# Nanobody design against a DUF5376 family protein

The site on this target, a DUF5376 family protein from Pseudomonadota, mixes aromatic rings with charged side chains across helices, strands and loops. A binder has to cover the rings while leaving the neighboring charges either a partner or access to water. All structures and binding outcomes here are computed predictions, and none comes from an assay.

Target sequence: MEIKFTTRFVEVWHKRIHDIEFEYNTEPINALYCYLRELSYNLEFAKEILSQLDSNKLFDIDFSSSYWGVDITDDKFKIYSLMDENDTENQTTLTKHEFRTVIFEWIAFLKNPPNEGYEKLVSMN

Starting nanobody: QVQLVESGGGLVQAGGSLRLSCAASRSKYGILVMGWYRQAPGKQRELVADILLGDETNYADSVKGRFTIARDNAKNTAYLQMNSLKPEDTAVYYCNAEFPSPSGPHLWGQGTQVTVSS

Structure prediction before any mutation:
């Protein structure tokens, strides 16, 4: 699966923001989109998540955002809606490698200004 | 499927207060940015206030110090507390929200009338 980090101009705000495009994938990808978009409002939390992923043991912190829970079972990271925890159709499950890859690349992307034409293609395979 | 439901408008005398609410019903997605815009007769729609996820806020100069925007993420709802209302605040107030959906544009509410009499 490929993800494109990009930028988008938002007319109502008169500014450009960091954004994410998927190759027109299904609703499960939307959970990851939402989660990453929320992390863009709290880069220090995203950095703490990456630090925890790179340790030998996960710290006892919650990886959940305001709207999206993250359940960790074995080597699986399930992103699910906190607004409707029974909605299994609106979930994304990643391996630890996939989750770390996307978090690492998103943090790196967010560190640069969201100028027009600023893009990065990320493969999670 | 997702609808913005606005409430709280009405008629009030100058110096009074109103509280607008905007709720995103049946959304699968959290709202990234919520805001109010207003349109008076014969004028263009203008930003009144918005609130980003993480609670960063922006206000039009004409309402700073009188209006306060807040959000309740658990209820997917934003509130606009309007104090010290003036006749020039009379307008239709529209909620706007950005959803993190690849297929979904910004959504607008139907609008709620606020009328401030002198």
């Amino acid at each position: 699966m490929e993800i494109k980090f990009t930028t988008r101009f938002v007319e109502v705000w008169h500014k450009r923001i960091h954004d994410i495009e998927f190759e027109y994938n299904t609703e499960p990808i939307n959970a990851l989109y939402c989660y990453l978009r929320e992390l863009s409002y709290n880069l220090e939390f995203a950095k703490e998540i990456l630090s925890q992923l790179d340790s030998n043991k996960l710290f006892d912190i919650d990886f959940s955002s305001s709207y999206w829970g993250v359940d960790i079972t074995d080597d699986k990271f399930k992103i699910y809606s906190l607004m409707d925890e029974n909605d299994t159709e609106n979930q994304t499950t990643l391996t630890k490698h996939e989750f770390r890859t996307v978090i690492f690349e998103w943090i790196a992307f967010l560190k640069n200004p969201p100028n027009e034409g600023y893009e990065k293609l990320v493969s999670m395979n | 499927q997702v609808q913005l439901v606005e409430s709280g408008g009405g008629l009030v005398q100058a110096g009074g207060s109103l509280r607008l609410s905007c709720a995103a019903s049946r959304s699968k997605y959290g709202i990234l940015v919520m805001g109010w815009y207003r349109q008076a007769p014969g004028k263009q729609r203008e930003l009144v206030a918005d609130i980003l996820l993480g609670d960063e806020t922006n206000y039009a100069d004409s309402v700073k110090g009188r209006f306060t925007i807040a959000r309740d993420n658990a209820k997917n709802t934003a509130y606009l507390q309007m104090n010290s209302l003036k006749p020039e605040d009379t307008a239709v107030y529209y909620c706007n929200a950005e959803f993190p959906s690849p297929s979904g544009p910004h959504l607008w509410g139907q609008g709620t009338q606020v009328t401030v009499s002198s």

In the starting model, CDR1 and CDR2 gather around target Tyr41, CDR3 reaches from target Trp13 to Cys34, and the framework hydrogen-bonds to target Tyr67. Each round mutates the template, meaning the best design so far, and is judged against it. All mutations are in the binder.

## CDR1 and CDR2 near target Ser81 and Tyr41

Round 1 makes K28P+L53V. Binder Lys28 only grazes target Ser81, Met83, Asp87 and Asn90, while binder Leu53 rests against target Glu38, Tyr41 and Tyr67. If both mutations are made, binding is predicted to be better, and the pair enters the template.

Val53 keeps leucine's partners, the Pro28 backbone hydrogen-bonds to target Ser81, and binder Asn73 gains a hydrogen bond to target Ser66. Proline may hold CDR1 in a useful shape, but neither mutation can be credited alone.

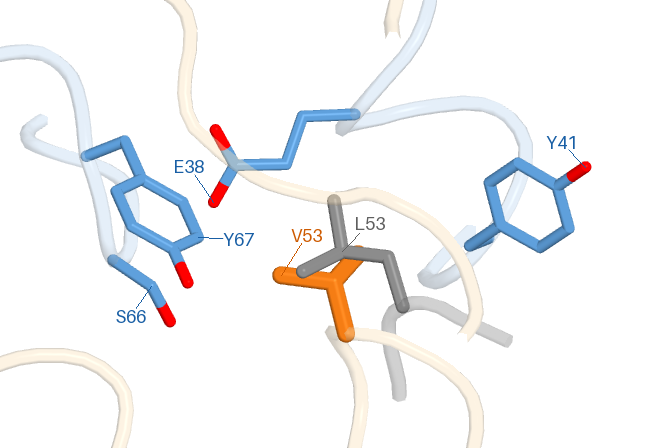
L53V among target Glu38, Tyr41, Ser66 and Tyr67, with the old side chain gray, the new one orange and target residues blue. These views use one predicted model apiece and draw its polar contacts as dashes; the text goes by what most predictions agree on, which may be fewer bonds.

## CDR3 at the helix carrying target Tyr33

Round 2 tries P100L, replacing a proline that lies against target Tyr33 and Cys34. Upon this mutation, the complex is expected to form less readily, so the template stands.

Leu100 meets target Cys34, Arg37 and Glu38, and its backbone hydrogen-bonds to Arg37. However, binder Asn76 and Glu98 lose their respective hydrogen bonds to target Tyr67 and Tyr41, and binder His106 leaves target Trp13. A longer side chain on a freer backbone may unsettle the wider fit.

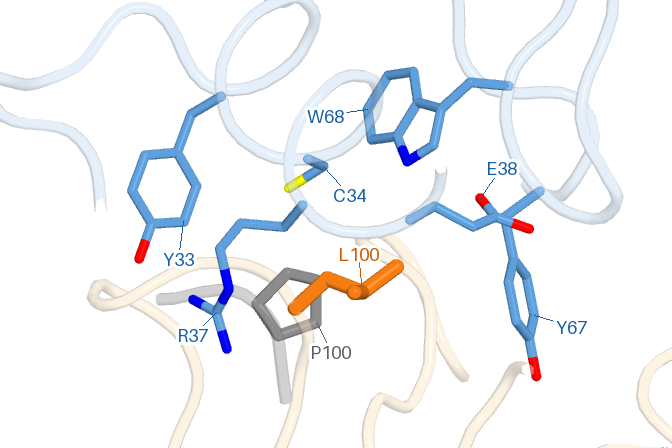
P100L with target Tyr33, Cys34, Arg37, Glu38, Tyr67 and Trp68.

Round 3 makes S101W, where the serine just brushes target Tyr33. With S101W, predicted binding holds steady, and the mutation is not carried forward.

Trp101 lies against Tyr33, the backbone of binder Pro100 hydrogen-bonds to target Tyr33 and Arg37, and binder Tyr29 reaches target Trp68. In exchange, Pro100 stops packing against Tyr33, and binder Pro28 and Asn76 lose their hydrogen bonds to the target. The gains and losses plausibly cancel.

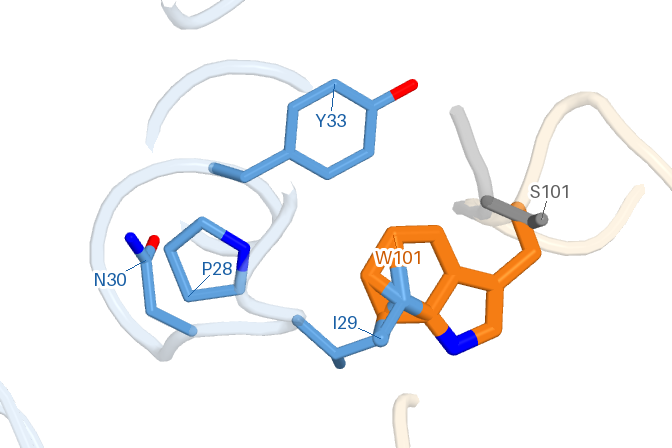
S101W with target Pro28, Ile29, Asn30 and Tyr33.

## Around target Tyr67 and Tyr41

Round 4 combines G30I+P100V. Binder Gly30 has only glancing contact with target Tyr67, and binder Pro100 sits on target Tyr33 and Cys34. Modelled binding after these mutations deteriorates sharply, and both are dropped. No reliable pose emerges, so contacts cannot show how the damage divides between them.

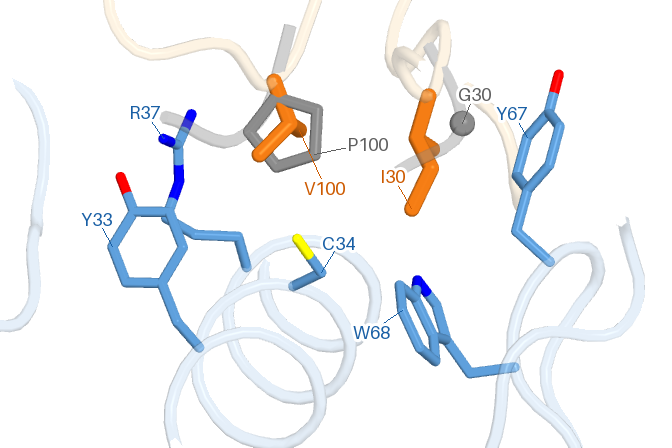
G30I+P100V with target Tyr33, Cys34, Arg37, Tyr67 and Trp68.

Round 5 changes only the glycine beside target Tyr67, as G30K. If this mutation is made, binding is expected to be far poorer, so the template keeps Gly30.

Again the binder cannot be placed with confidence. Glycine takes little room and allows backbone angles that strain other residues, and CDR1 may depend on either property.

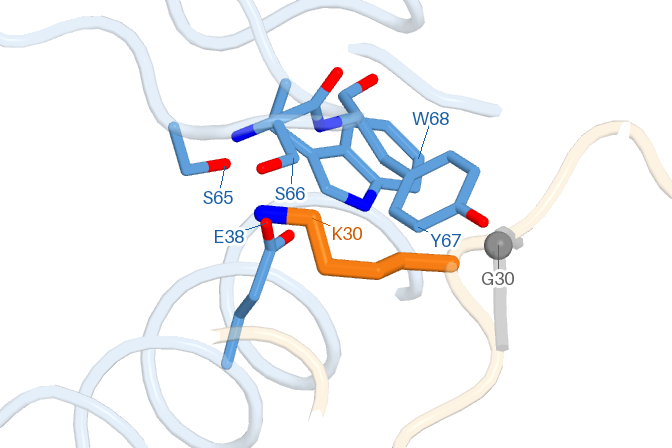
G30K laid onto the template's pose, with target Glu38, Ser65, Ser66, Tyr67 and Trp68.

Round 6 makes L52D in CDR2, where the leucine leans on target Tyr41. Upon L52D, the complex is predicted to form more readily, and this becomes the template.

Asp52 still touches Tyr41. Binder Arg26 gains a hydrogen bond to the backbone of target Met83, while binder Asn73 loses its bond to target Ser66. These contacts do not clearly explain the gain, though a short, charged side chain may suit a position that is partly exposed to water.

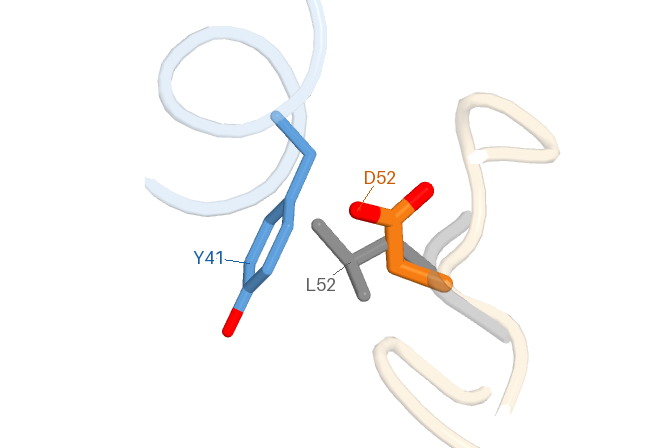
L52D beside target Tyr41.

Round 7 tries G30L at the glycine that skims target Tyr67. With leucine there, computed binding weakens greatly, and the template is unchanged.

Leu30 contacts target Glu38 and Tyr67, the same residues that binder Val53 now loses. The hydrogen bond from binder Arg26 also goes, although binder Tyr37 gains contact with target Val12. Leucine seems to compete for surface that CDR2 already covers.

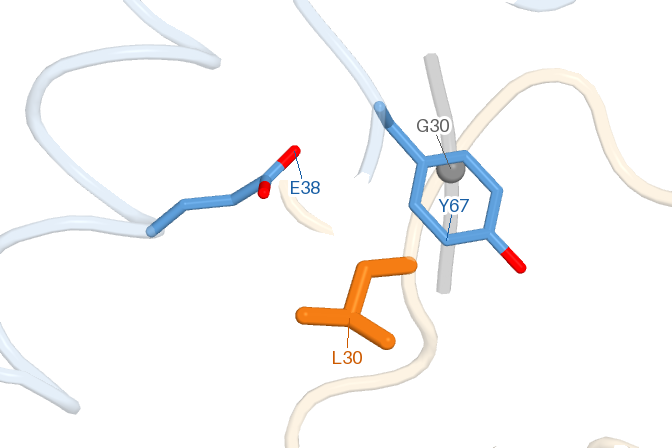
G30L with target Glu38 and Tyr67.

## CDR1 and the patch at target Trp13

Round 8 pairs I31P+H106I. Binder Ile31 scarcely reaches target Tyr67, and His106 in CDR3 covers target Val10, Val12 and Trp13. Predicted binding after these mutations improves, and both join the template.

Pro31 now rests on Tyr67, and Ile106 keeps Val12 and Trp13. Binder Glu98 gains a salt bridge with target Arg8 but loses its hydrogen bond to target Tyr41, and binder Pro100 comes off target Arg37. A stiffer CDR1 or a nonpolar partner for the hydrophobic patch could be responsible, and the round does not separate them.

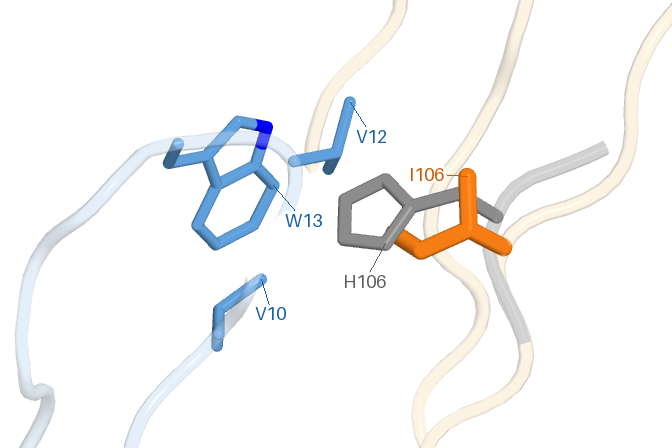
H106I with target Val10, Val12 and Trp13.

Round 9 makes S27M+P31E. Binder Ser27 lightly touches target Met83, and binder Pro31 lies on target Tyr67. If both are replaced, binding is predicted to be much poorer, and the pair is discarded.

There is no trustworthy pose to inspect. Glutamate removes proline's constraint and may be repelled by target Glu38, but the methionine could also be responsible.

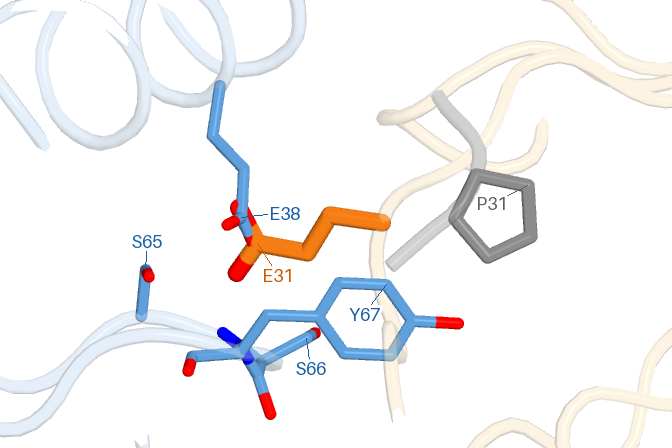
P31E laid onto the template's pose, with target Glu38, Ser65, Ser66 and Tyr67.

Round 10 makes V33A at a valine that contacts target Trp13 and Tyr41. Upon V33A, the modelled complex forms far less readily, so valine stays.

Ala33 reaches only Trp13, and the pose shifts. New contacts join binder Tyr29 to target Trp68, binder Pro31 to target Glu38, and binder Asp52 to target Lys15. Meanwhile binder Pro28 loses target Ser81, and binder Leu32 loses target Arg37 and Glu38. Valine's branches probably help seat the binder by spanning both rings.

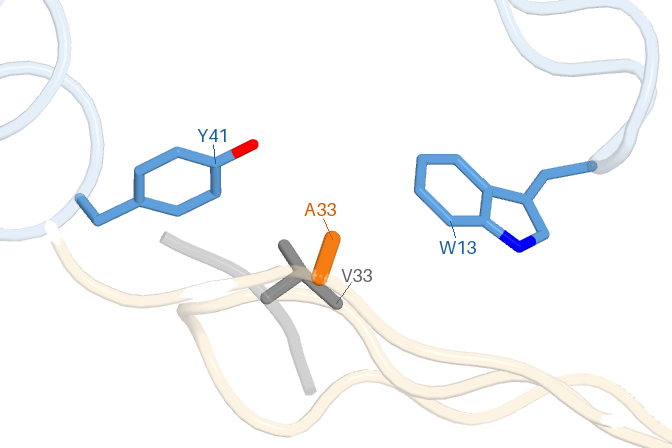
V33A with target Trp13 and Tyr41.

Round 11 tries S27R, at the serine on the fringe of target Met83. With S27R, predicted binding weakens severely, and the template keeps serine.

Arg27 settles against Met83, and binder Tyr29 picks up target Trp68, Ser81 and Asp87. Yet the pose shifts, and binder Pro28 and Leu32 lose the same contacts as in round 10. A long side chain here may displace CDR1, which would also fit the result with methionine.

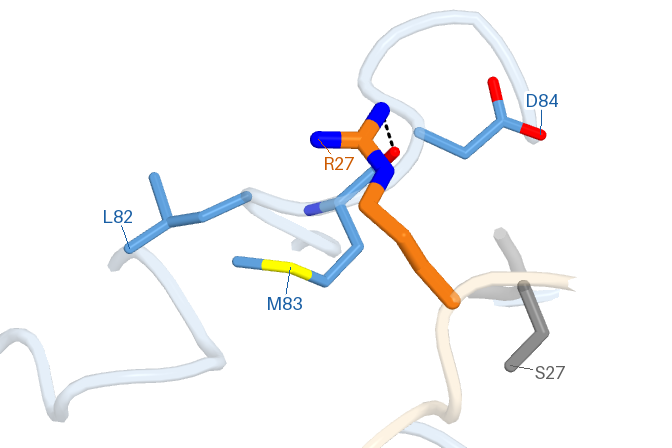
S27R with target Leu82, Met83 and Asp84.

## The CDRs along target Tyr33 to Asn42

Round 12 makes P100I at the proline against target Tyr33 and Cys34. Computed binding after this mutation deteriorates steeply, and proline is retained.

Ile100 touches the same residues, so contacts do not explain the loss. As with leucine, the cost may lie in giving up the ring that shapes the CDR3 backbone.

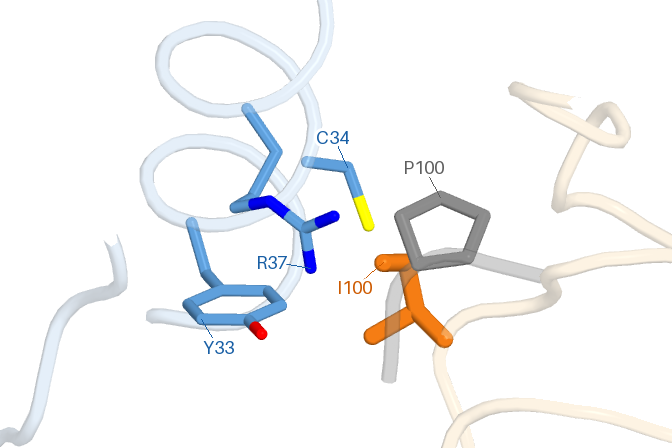
P100I with target Tyr33, Cys34 and Arg37.

Round 13 combines G54K+P100F. Gly54 in CDR2 hardly meets target Tyr41, while binder Pro100 covers target Tyr33 and Cys34. If both mutations are made, binding is expected to be poorer, and neither is kept.

Lys54 reaches target Asn42, and Phe100 holds Tyr33 but not Cys34. Binder Tyr29 gains contact with target Asn30, and binder Tyr37 hydrogen-bonds to the backbone of target Val12. Earlier rounds suggest that losing proline is costly, but lysine's share is unknown.

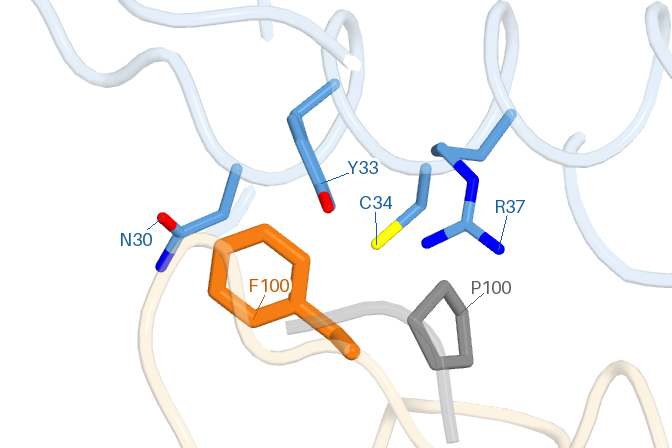
P100F with target Asn30, Tyr33, Cys34 and Arg37.

Round 14 repeats G30L, with the glycine still at the edge of target Tyr67 but now followed by binder Pro31. Upon this mutation, the complex is predicted to form much less readily, and the template stands. This time no dependable pose is found, which suggests that the altered loop still needs glycine's size or flexibility.

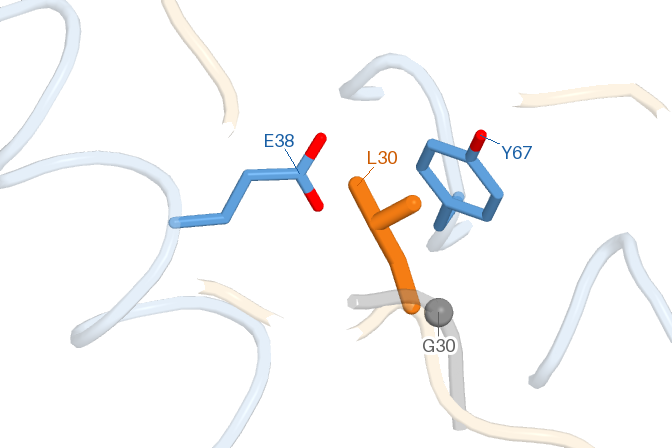
G30L with target Glu38 and Tyr67.

Round 15 makes L32V+G54L. Binder Leu32 spans target Arg37, Glu38 and Tyr41, and binder Gly54 grazes that tyrosine. With this pair, modelled binding weakens greatly, and both are rejected.

Val32 keeps Glu38 and Tyr41 but loses Arg37, which binder Pro100 now touches, while Leu54 meets target Asn42. Either valine's shorter reach or the loss of a flexible glycine could account for the result.

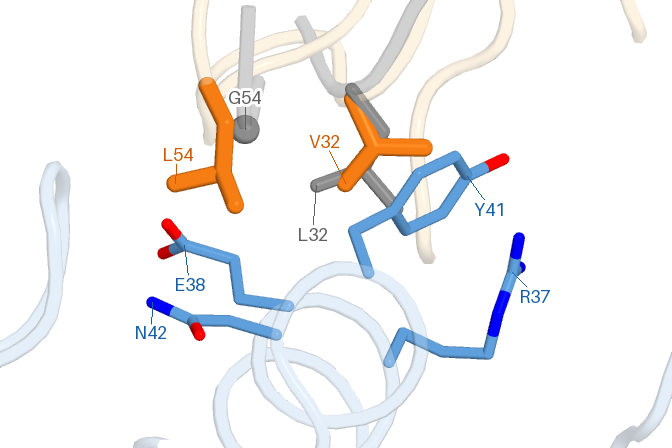
L32V+G54L with target Arg37, Glu38, Tyr41 and Asn42.

## The whole interface

The best design is the template from round 8, carrying K28P+I31P+L52D+L53V+H106I. It is predicted to bind far better than the starting nanobody, and its interface is modelled with confidence.

Final sequence: QVQLVESGGGLVQAGGSLRLSCAASRSPYGPLVMGWYRQAPGKQRELVADIDVGDETNYADSVKGRFTIARDNAKNTAYLQMNSLKPEDTAVYYCNAEFPSPSGPILWGQGTQVTVSS

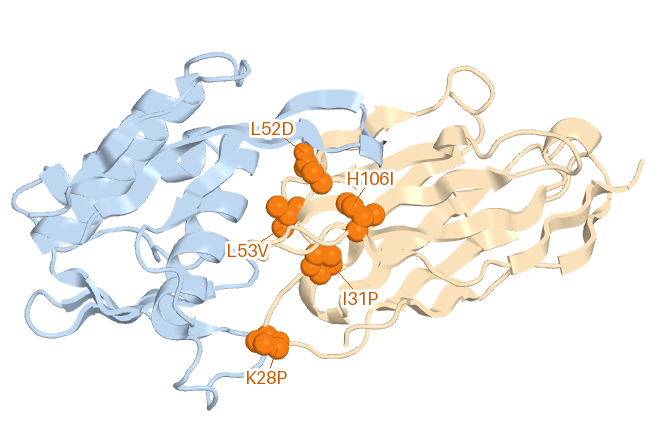
The final complex, with the target pale blue, the binder pale orange and the side chains that differ from the start as orange spheres.

The predictions favor medium-sized nonpolar side chains against the target's aromatic rings. Binder Leu32, Val33 and Val53 surround target Tyr41, binder Val33 and Ile106 cover target Trp13, and binder Pro31 and Val53 meet target Tyr67. At binder position 52, however, aspartate is preferred to leucine. The prolines at 28 and 31, like Val53 and Ile106, have support only from paired mutations.

Polar contacts complete the modelled interface. Binder Glu98 forms salt bridges with target Arg8 and Arg37, framework Arg71, Asn73 and Asn76 hydrogen-bond to target Tyr67, and binder Tyr29 hydrogen-bonds to target Asn90. None of these binder residues is tested by mutation.

Above all, the predictions favor keeping binder Gly30, Val33 and Pro100 and a small residue at 27, with less direct support for Leu32 and Gly54. They disfavor added bulk at 27 or 30, where a new local contact can come at the expense of the packing that the binder already has.